# Designing a nanobody against the toxin RelE

The target is the addiction module toxin RelE: MNTVVELPEFIKRASKLLDDTERERLIMYLATNPLAGVLLRGTGGIRKLRWKRQNAGKSSGVRVIYYYHDSRYPLFLLTLFGKSEKTNISPAERSILAKLTKILLEEYQQRQ

The starting nanobody, numbered sequentially rather than by an antibody scheme: EVQLVESGGGLVQAGGSLRLSCVASGIRSRGYLMAWYRQPPGNERDWVATIYRRRTIYADSVKGRFTVSRDNAKNTLYLQMNSLEPEDTATYYCWDFSDGIWGQGTLVTVSS

Here is the predicted structure of the unmutated complex.
């Protein structure tokens, strides 16, 4: 089971889109299934997971954007958005998140 | 409404320096993840630098010549550009990941 780290943008959006029970369920799911999300091409390991909320219909699902390198590092929850908000992250968002992943790995290494 | 306003662009001779500013206003997240991009005439936006908290990474083409800093009290992100070259000619944009917004851009023209 992998350590999960929530980044500030994920924390902000999750507080608006998920109740505490759904948030815990999502974290536990990804901690045990780090490869479940679809790999976003050209990002170096960023994945998108479609997550259905237990008490909502199909149209109220969320998209979870996370980074998983391998078992040596935490799984990083980067952001999420509702289905009605947008279908995918923009090229600018992909670019900045890809640069962020390099920073995250370096910071984790320094803490070891 | 969150707004980003870039300034400090202008005409400068090769070898010169400019300092760009990006002032953020409105109700916003703390901007822990921000970036500078540039768009040369007739081309797509290219990544220049990313700042995450106290860490900064740069595109190879600007490393050693450009420096990012910020003043959290003024909600301002800076780009100090030294040893400017004609290929640095572009409209420069700042980007705030948390609010997902671009500034309007500021034009930098480097003459040979």
């Amino acid at each position: 089971m992998n350590t999960v780290v929530e980044l500030p943008e994920f924390i902000k959006r999750a507080s608006k889109l998920l109740d505490d029970t759904e948030r815990e369920r999502l974290i536990m799911y990804l901690a045990t299934n780090p490869l479940a999300g679809v790999l976003l091409r050209g990002t170096g390991g960023i994945r998108k997971l479609r997550w259905k909320r237990q008490n909502a219909g199909k149209s109220s699902g969320v998209r979870v954007i996370y980074y998983y390198h391998d078992s040596r590092y935490p799984l990083f929850l980067l952001t999420l958005f509702g289905k009605s908000e947008k279908t995918n992250i923009s090229p600018a968002e992909r670019s900045i998140l890809a640069k962020l992943t390099k920073i995250l790995l370096e910071e984790y290494q320094q803490r070891q | 409404e969150v707004q980003l306003v870039e300034s400090g662009g202008g005409l400068v001779q090769a070898g010169g320096s400019l300092r760009l500013s990006c002032v953020a206003s409105g109700i916003r997240s703390r901007g822990y993840l921000m970036a500078w991009y540039r768009q040369p005439p007739g081309n797509e936006r290219d990544w220049v630098a990313t700042i995450y908290r106290r860490r900064t990474i740069y595109a190879d083409s600007v490393k050693g010549r450009f420096t990012v800093s910020r003043d959290n009290a003024k909600n301002t992100l800076y780009l100090q550009m030294n040893s400017l070259e004609p290929e640095d000619t572009a409209t420069y944009y700042c980007w705030d990941f948390s609010d997902g917004i671009w500034g309007q851009g500021t034009l930098v023209t480097v003459s040979s």

All structures and changes in binding described here are computed predictions, not measurements.

1. The first variant, p.Leu33Gly/p.Phe97Ser, alters CDR1 and CDR3 of the starting binder, which has no reliable pose from which to read contacts. It is predicted to impair binding, so the starting design remains the template. The variant also lacks a dependable pose, leaving the cause unknown.

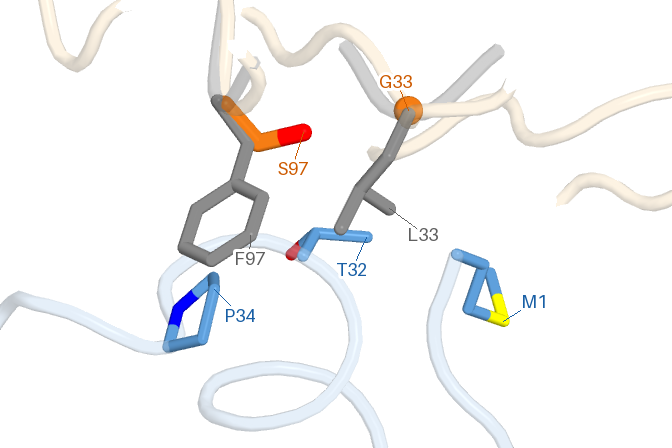
Binder mutations p.Leu33Gly/p.Phe97Ser with target Met1, Thr32 and Pro34, the old binder laid onto the new pose (old side chains gray, new ones orange, target residues blue). Dashes in these pictures mark polar contacts in a single prediction; only those that persist from model to model count as bonds in the text.

2. Next, p.Tyr52Ile/p.Phe97Leu/p.Ser98Pro changes one CDR2 and two CDR3 residues, none with known partners. Binding is predicted to be impaired, and the mutations are dropped. The placement stays too uncertain to show why.

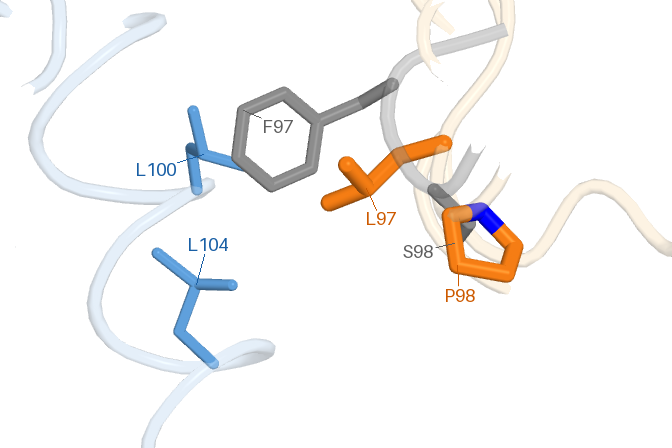
Mutations p.Phe97Leu/p.Ser98Pro with target Leu100 and Leu104, the old binder laid onto the new pose.

3. With p.Ser29Arg/p.Phe97Val, CDR1 gains a positive charge and CDR3 loses a ring, again without known contacts. The pair is predicted to impair binding and is set aside. No trustworthy pose emerges to explain this.

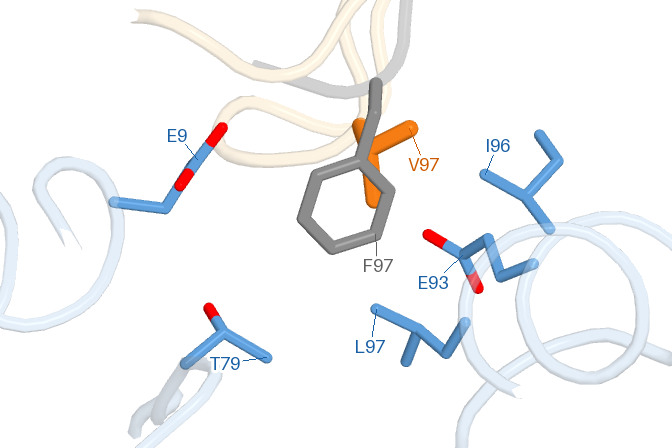
Mutation p.Phe97Val with target Glu9, Thr79, Ile96 and Leu97.

4. The mutation p.Gly100Met adds a side chain to CDR3, where the glycine has no established partner. It is predicted to improve binding and becomes the template. The binder now has a credible pose, with its Met100 against target Phe81, Lys86, Ile89 and Leu97. The flexible, nonpolar side chain probably anchors the loop in this largely hydrophobic patch.

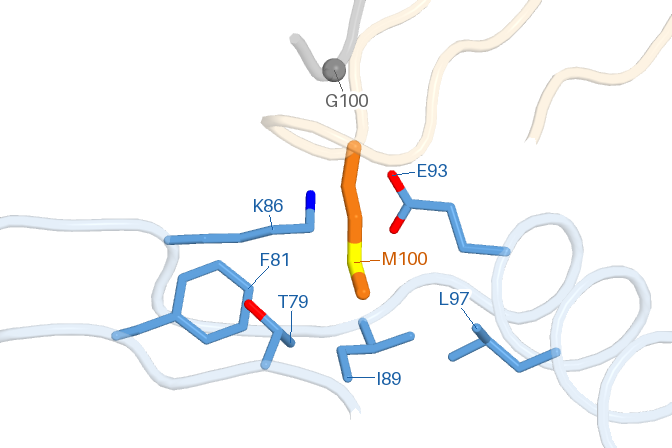
Mutation p.Gly100Met with target Phe81, Lys86, Ile89 and Leu97.

5. In p.Tyr32Pro/p.Trp95Phe/p.Phe97Ile, three aromatic residues change. Binder Tyr32 touches target Pro8; Trp95 hydrogen-bonds to target Glu93 and rests against it and Ile96; Phe97 meets target Glu9, Leu78, Thr79 and Leu97. The combination is predicted to impair binding greatly and is discarded. The pose becomes unreliable. Phenylalanine cannot donate tryptophan's hydrogen bond, but any of the three mutations could contribute.

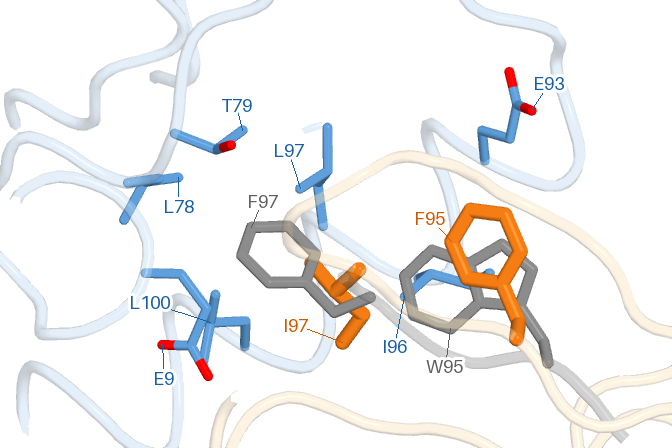
Mutations p.Trp95Phe/p.Phe97Ile with target Glu9, Leu78, Glu93 and Ile96.

6. In CDR2, p.Arg53Gly removes a positive charge lying close to target Arg111. The prediction is impaired binding, so arginine stays. Binder Gly53 makes no lasting contact, and binder Asp99 no longer lies near target Glu9. Relieving two like-charge pairings should help, so the contacts do not explain this result; glycine may loosen the loop.

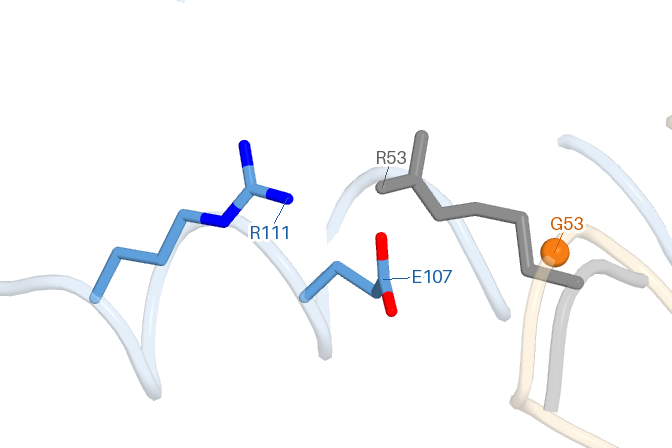
Mutation p.Arg53Gly with target Glu107 and Arg111.

7. The mutation p.Ala35Leu enlarges a small CDR1 residue that sits against target Ile96. Binding is predicted to be severely impaired, and alanine is retained. The variant cannot be placed reliably, plausibly because leucine needs more room than this spot beside the target helix offers.

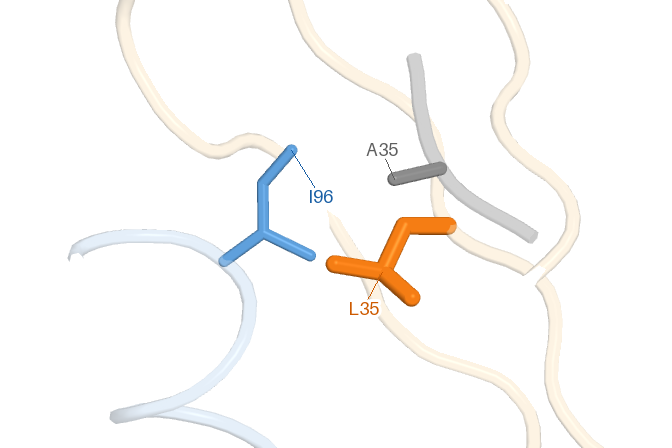
Mutation p.Ala35Leu with target Ile96.

8. With p.Tyr32Val, a short, branched side chain replaces the CDR1 tyrosine that touches target Pro8. This is predicted to impair binding, and the template stands. No dependable pose remains, so the cause is unclear, although branching so near the backbone might disturb the loop.

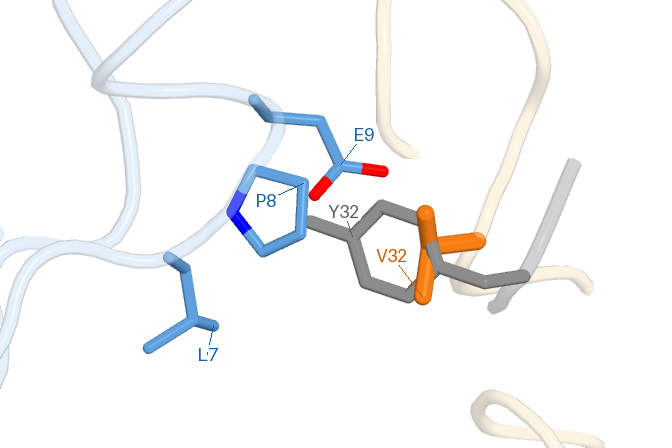
Mutation p.Tyr32Val with target Leu7, Pro8 and Glu9.

9. The pair p.Arg28Thr/p.Met100Asn replaces a CDR1 arginine that only grazes target Lys12 and the methionine lodged against target Phe81, Lys86, Ile89 and Leu97. It is predicted to impair binding sharply and is not kept. The pose is again uncertain. A short, polar asparagine probably suits the hydrophobic patch poorly, though its effect is not isolated.

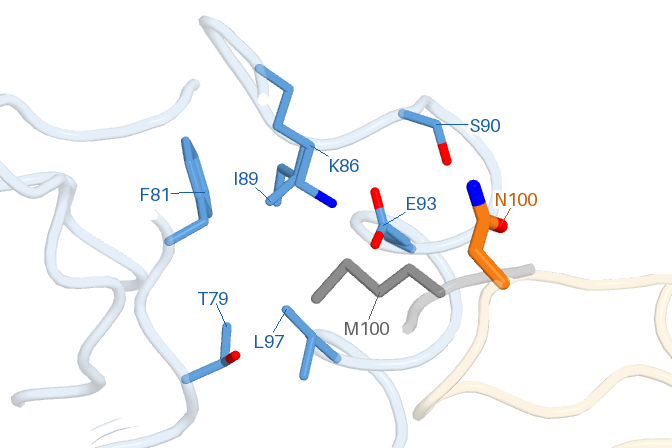
Mutation p.Met100Asn with target Phe81, Lys86, Ile89 and Leu97.

10. The next variant is p.Gly31Ser/p.Leu33Tyr/p.Phe97Leu. Binder Gly31 has no stable partner, Leu33 touches target Leu100, and Phe97 meets target Glu9, Leu78, Thr79 and Leu97. The three mutations are predicted to improve binding greatly and enter the template. Binder Tyr33 lies against target Ile96 and Leu100 and hydrogen-bonds to their backbone, while the smaller binder Leu97 keeps all its predecessor's partners except target Leu97. Target Glu9 gains hydrogen bonds from binder Ser31 and the backbone of binder residues 32 and 33, but loses one from Ser29. Binder Ser98 adds a backbone hydrogen bond to target Thr79. This network likely steadies both loops, though no single mutation can be credited.

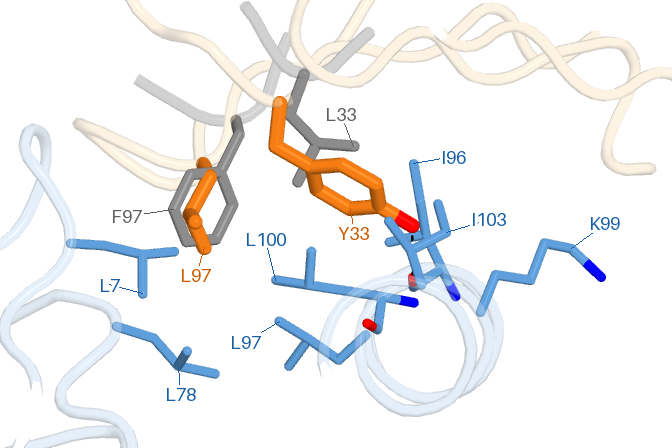
Mutations p.Leu33Tyr/p.Phe97Leu with target Leu78, Ile96, Leu97 and Leu100.

11. In p.Ile27Phe/p.Leu97Tyr/p.Ser98Asn, binder Ile27 starts without a regular partner, Leu97 touches target Glu9, Leu78 and Thr79, and Ser98 touches target Glu9 and has its backbone bond to Thr79. Binding is predicted to be strongly impaired, so all three are dropped. Binder Phe27 finds no partner, and Asn98 reaches target Lys12 but loses the Thr79 bond. Binder Tyr97 hydrogen-bonds to the backbone of target Leu78 and reaches target Leu97 and Leu100, while binder Tyr33 loses both bonds to that helix. The two tyrosines may compete for space.

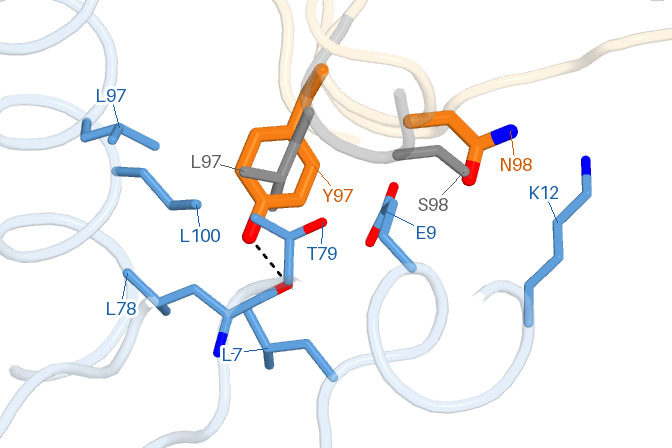
Mutations p.Leu97Tyr/p.Ser98Asn with target Glu9, Lys12, Leu78, Thr79 and Leu100.

12. The mutation p.Asp99Glu lengthens a CDR3 acid that forms a salt bridge with target Arg13. Binding is predicted to be essentially unchanged, and the template keeps aspartate. Binder Glu99 preserves the bridge and also rests against that arginine, suggesting that either length serves here.

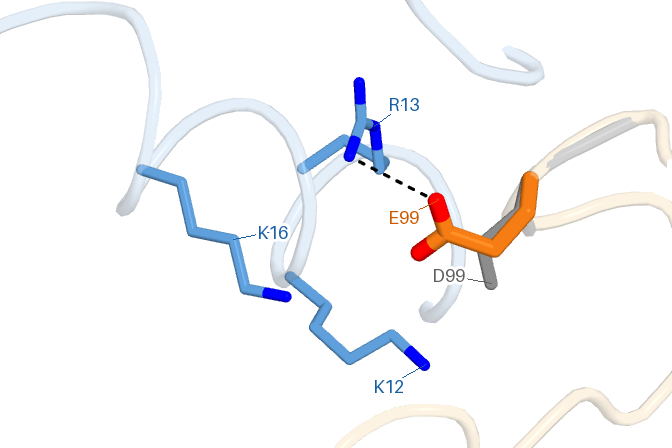
Mutation p.Asp99Glu with target Lys12, Arg13 and Lys16.

13. In p.Tyr32Asp/p.Ile57Ser, the outgoing tyrosine touches target Pro8 and bonds through its backbone to Glu9, while the CDR2 isoleucine touches target Lys99. The pair is predicted to improve binding and becomes the template. Binder Asp32 keeps the backbone bond despite facing a like charge, and Ser57 has no lasting contact. Binder Arg55 leaves target Ile103 and joins binder Arg53 in forming salt bridges with target Glu107. The benefit may therefore be indirect, through a resettled CDR2.

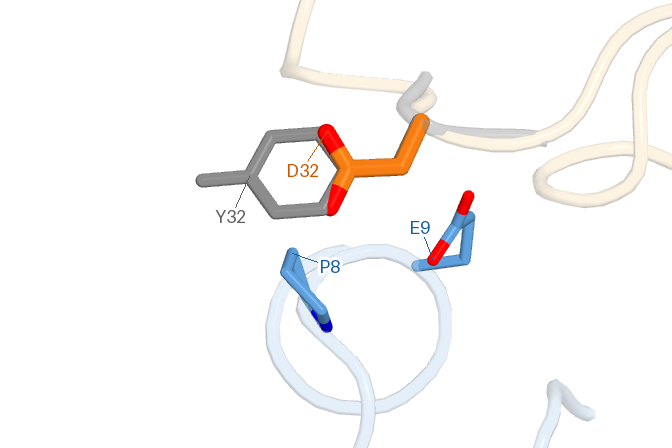
Mutation p.Tyr32Asp with target Pro8 and Glu9.

14. With p.Tyr52Phe, a hydroxyl is removed from the CDR2 ring lying against target Leu100, Ile103 and Glu107. The predicted effect on binding is negligible, and tyrosine stays. Phenylalanine has the same partners, so the ring appears to do the work.

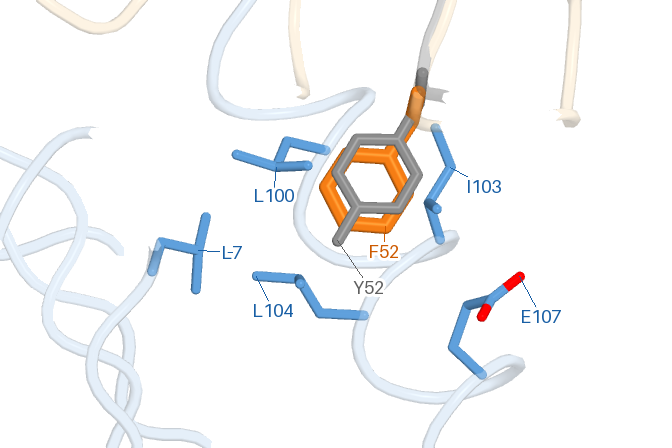
Mutation p.Tyr52Phe with target Leu100, Ile103 and Glu107.

15. The pair p.Asp32Ser/p.Asp99Ser removes two binder charges: Asp32, backbone-bonded to target Glu9, and Asp99, now bridging target Lys12 and Arg13. It is predicted to leave binding about the same and is not adopted. Binder Ser32 keeps the backbone bond, adds another hydrogen bond to target Glu9 and touches Pro8, whereas Ser99 loses both salt bridges. Gains at one site may offset losses at the other.

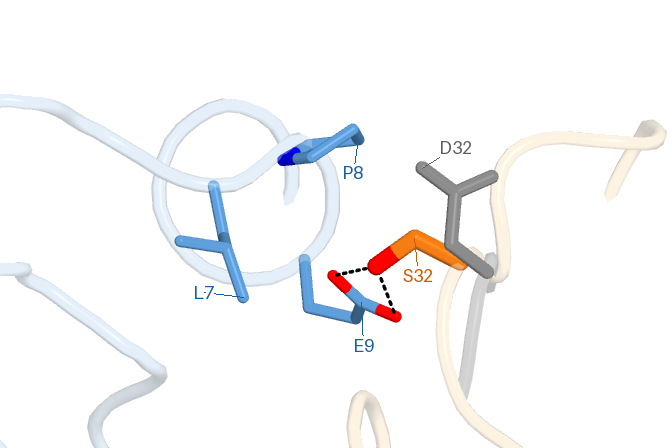
Mutation p.Asp32Ser with target Leu7, Pro8 and Glu9.

16. The variant p.Ser29Asp/p.Trp95Arg/p.Ser98His replaces two serines that hydrogen-bond to target Lys12, with binder Ser98 also meeting target Glu9 and Thr79, and the tryptophan against target Glu93 and Ile96. Binding is predicted to be heavily impaired, and the template is unchanged. No credible pose survives. Although the new charges look complementary, losing the broad tryptophan ring or crowding binder position 98 could outweigh them.

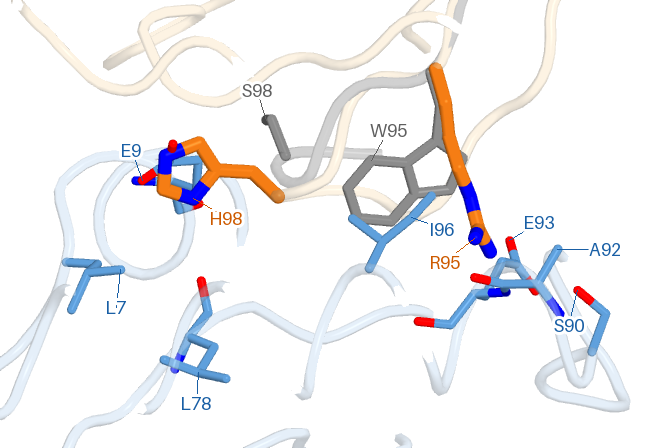
Mutations p.Trp95Arg/p.Ser98His with target Glu9, Glu93 and Ile96, the variant laid onto the earlier design's pose.

17. In p.Arg30Leu/p.Asp99Glu, the outgoing CDR1 arginine touches target Pro8, and the aspartate bridges target Lys12 and Arg13. Together the mutations are predicted to improve binding, and both are kept. Binder Leu30 has no steady partner, Glu99 rests against and bridges target Arg13, and binder Ser31 now presses against target Glu9. Several contacts with target Lys12 disappear. Since p.Asp99Glu alone was neutral on an earlier template, position 30 may matter, but the contacts offer no clear explanation.

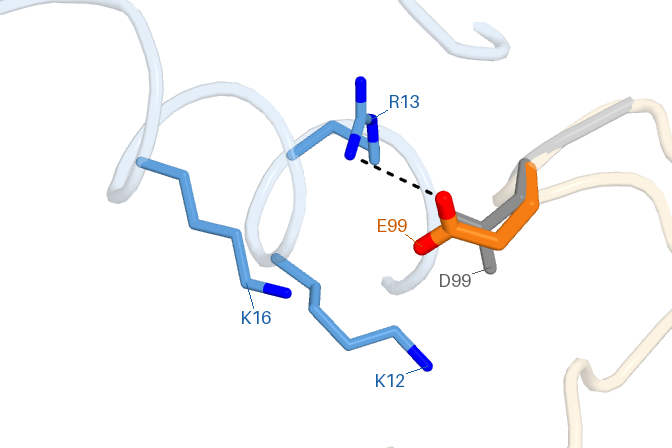
Mutation p.Asp99Glu with target Lys12, Arg13 and Lys16.

This last variant is the best overall, with a well-defined modelled interface and predicted binding greatly improved over the start: EVQLVESGGGLVQAGGSLRLSCVASGIRSLSDYMAWYRQPPGNERDWVATIYRRRTSYADSVKGRFTVSRDNAKNTLYLQMNSLEPEDTATYYCWDLSEMIWGQGTLVTVSS

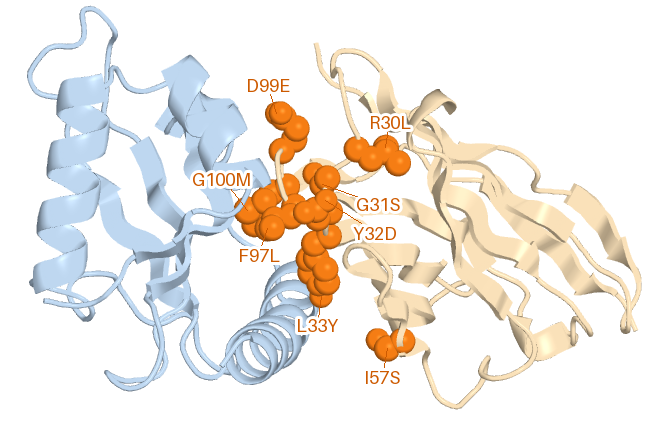
The final complex, with the target pale blue, the binder pale orange and side chains that differ from the start as orange spheres.

The predictions favor a binder that covers the hydrophobic side of the target's C-terminal helix and the neighboring strand. The clearest single gain is a long, nonpolar side chain at binder position 100, against target Phe81 and Ile89. Along the helix, the favored design uses binder Trp95 at target Glu93 and Ile96, Tyr33 at target Ile96 and Leu100, and an aromatic ring at position 52. Framework Tyr37, Trp47 and Trp102 also touch this helix, though they are never varied. Binder Ala35 is best left small, and a moderate Leu97 fits beside Tyr33.

Around this core, the predictions favor CDR1 backbone hydrogen bonds to target Glu9, binder Ser98 bonding to target Thr79, and binder Arg53 and Arg55 facing target Glu107. An acid at binder position 99 pairs with target Arg13 but may be dispensable. The binder changes to avoid are leucine at 35, valine at 32 and glycine at 53. Replacing Trp95 or Ser98, making position 100 polar, or putting tyrosine at 97 beside Tyr33 also looks unfavorable, although that evidence comes only from combined mutations.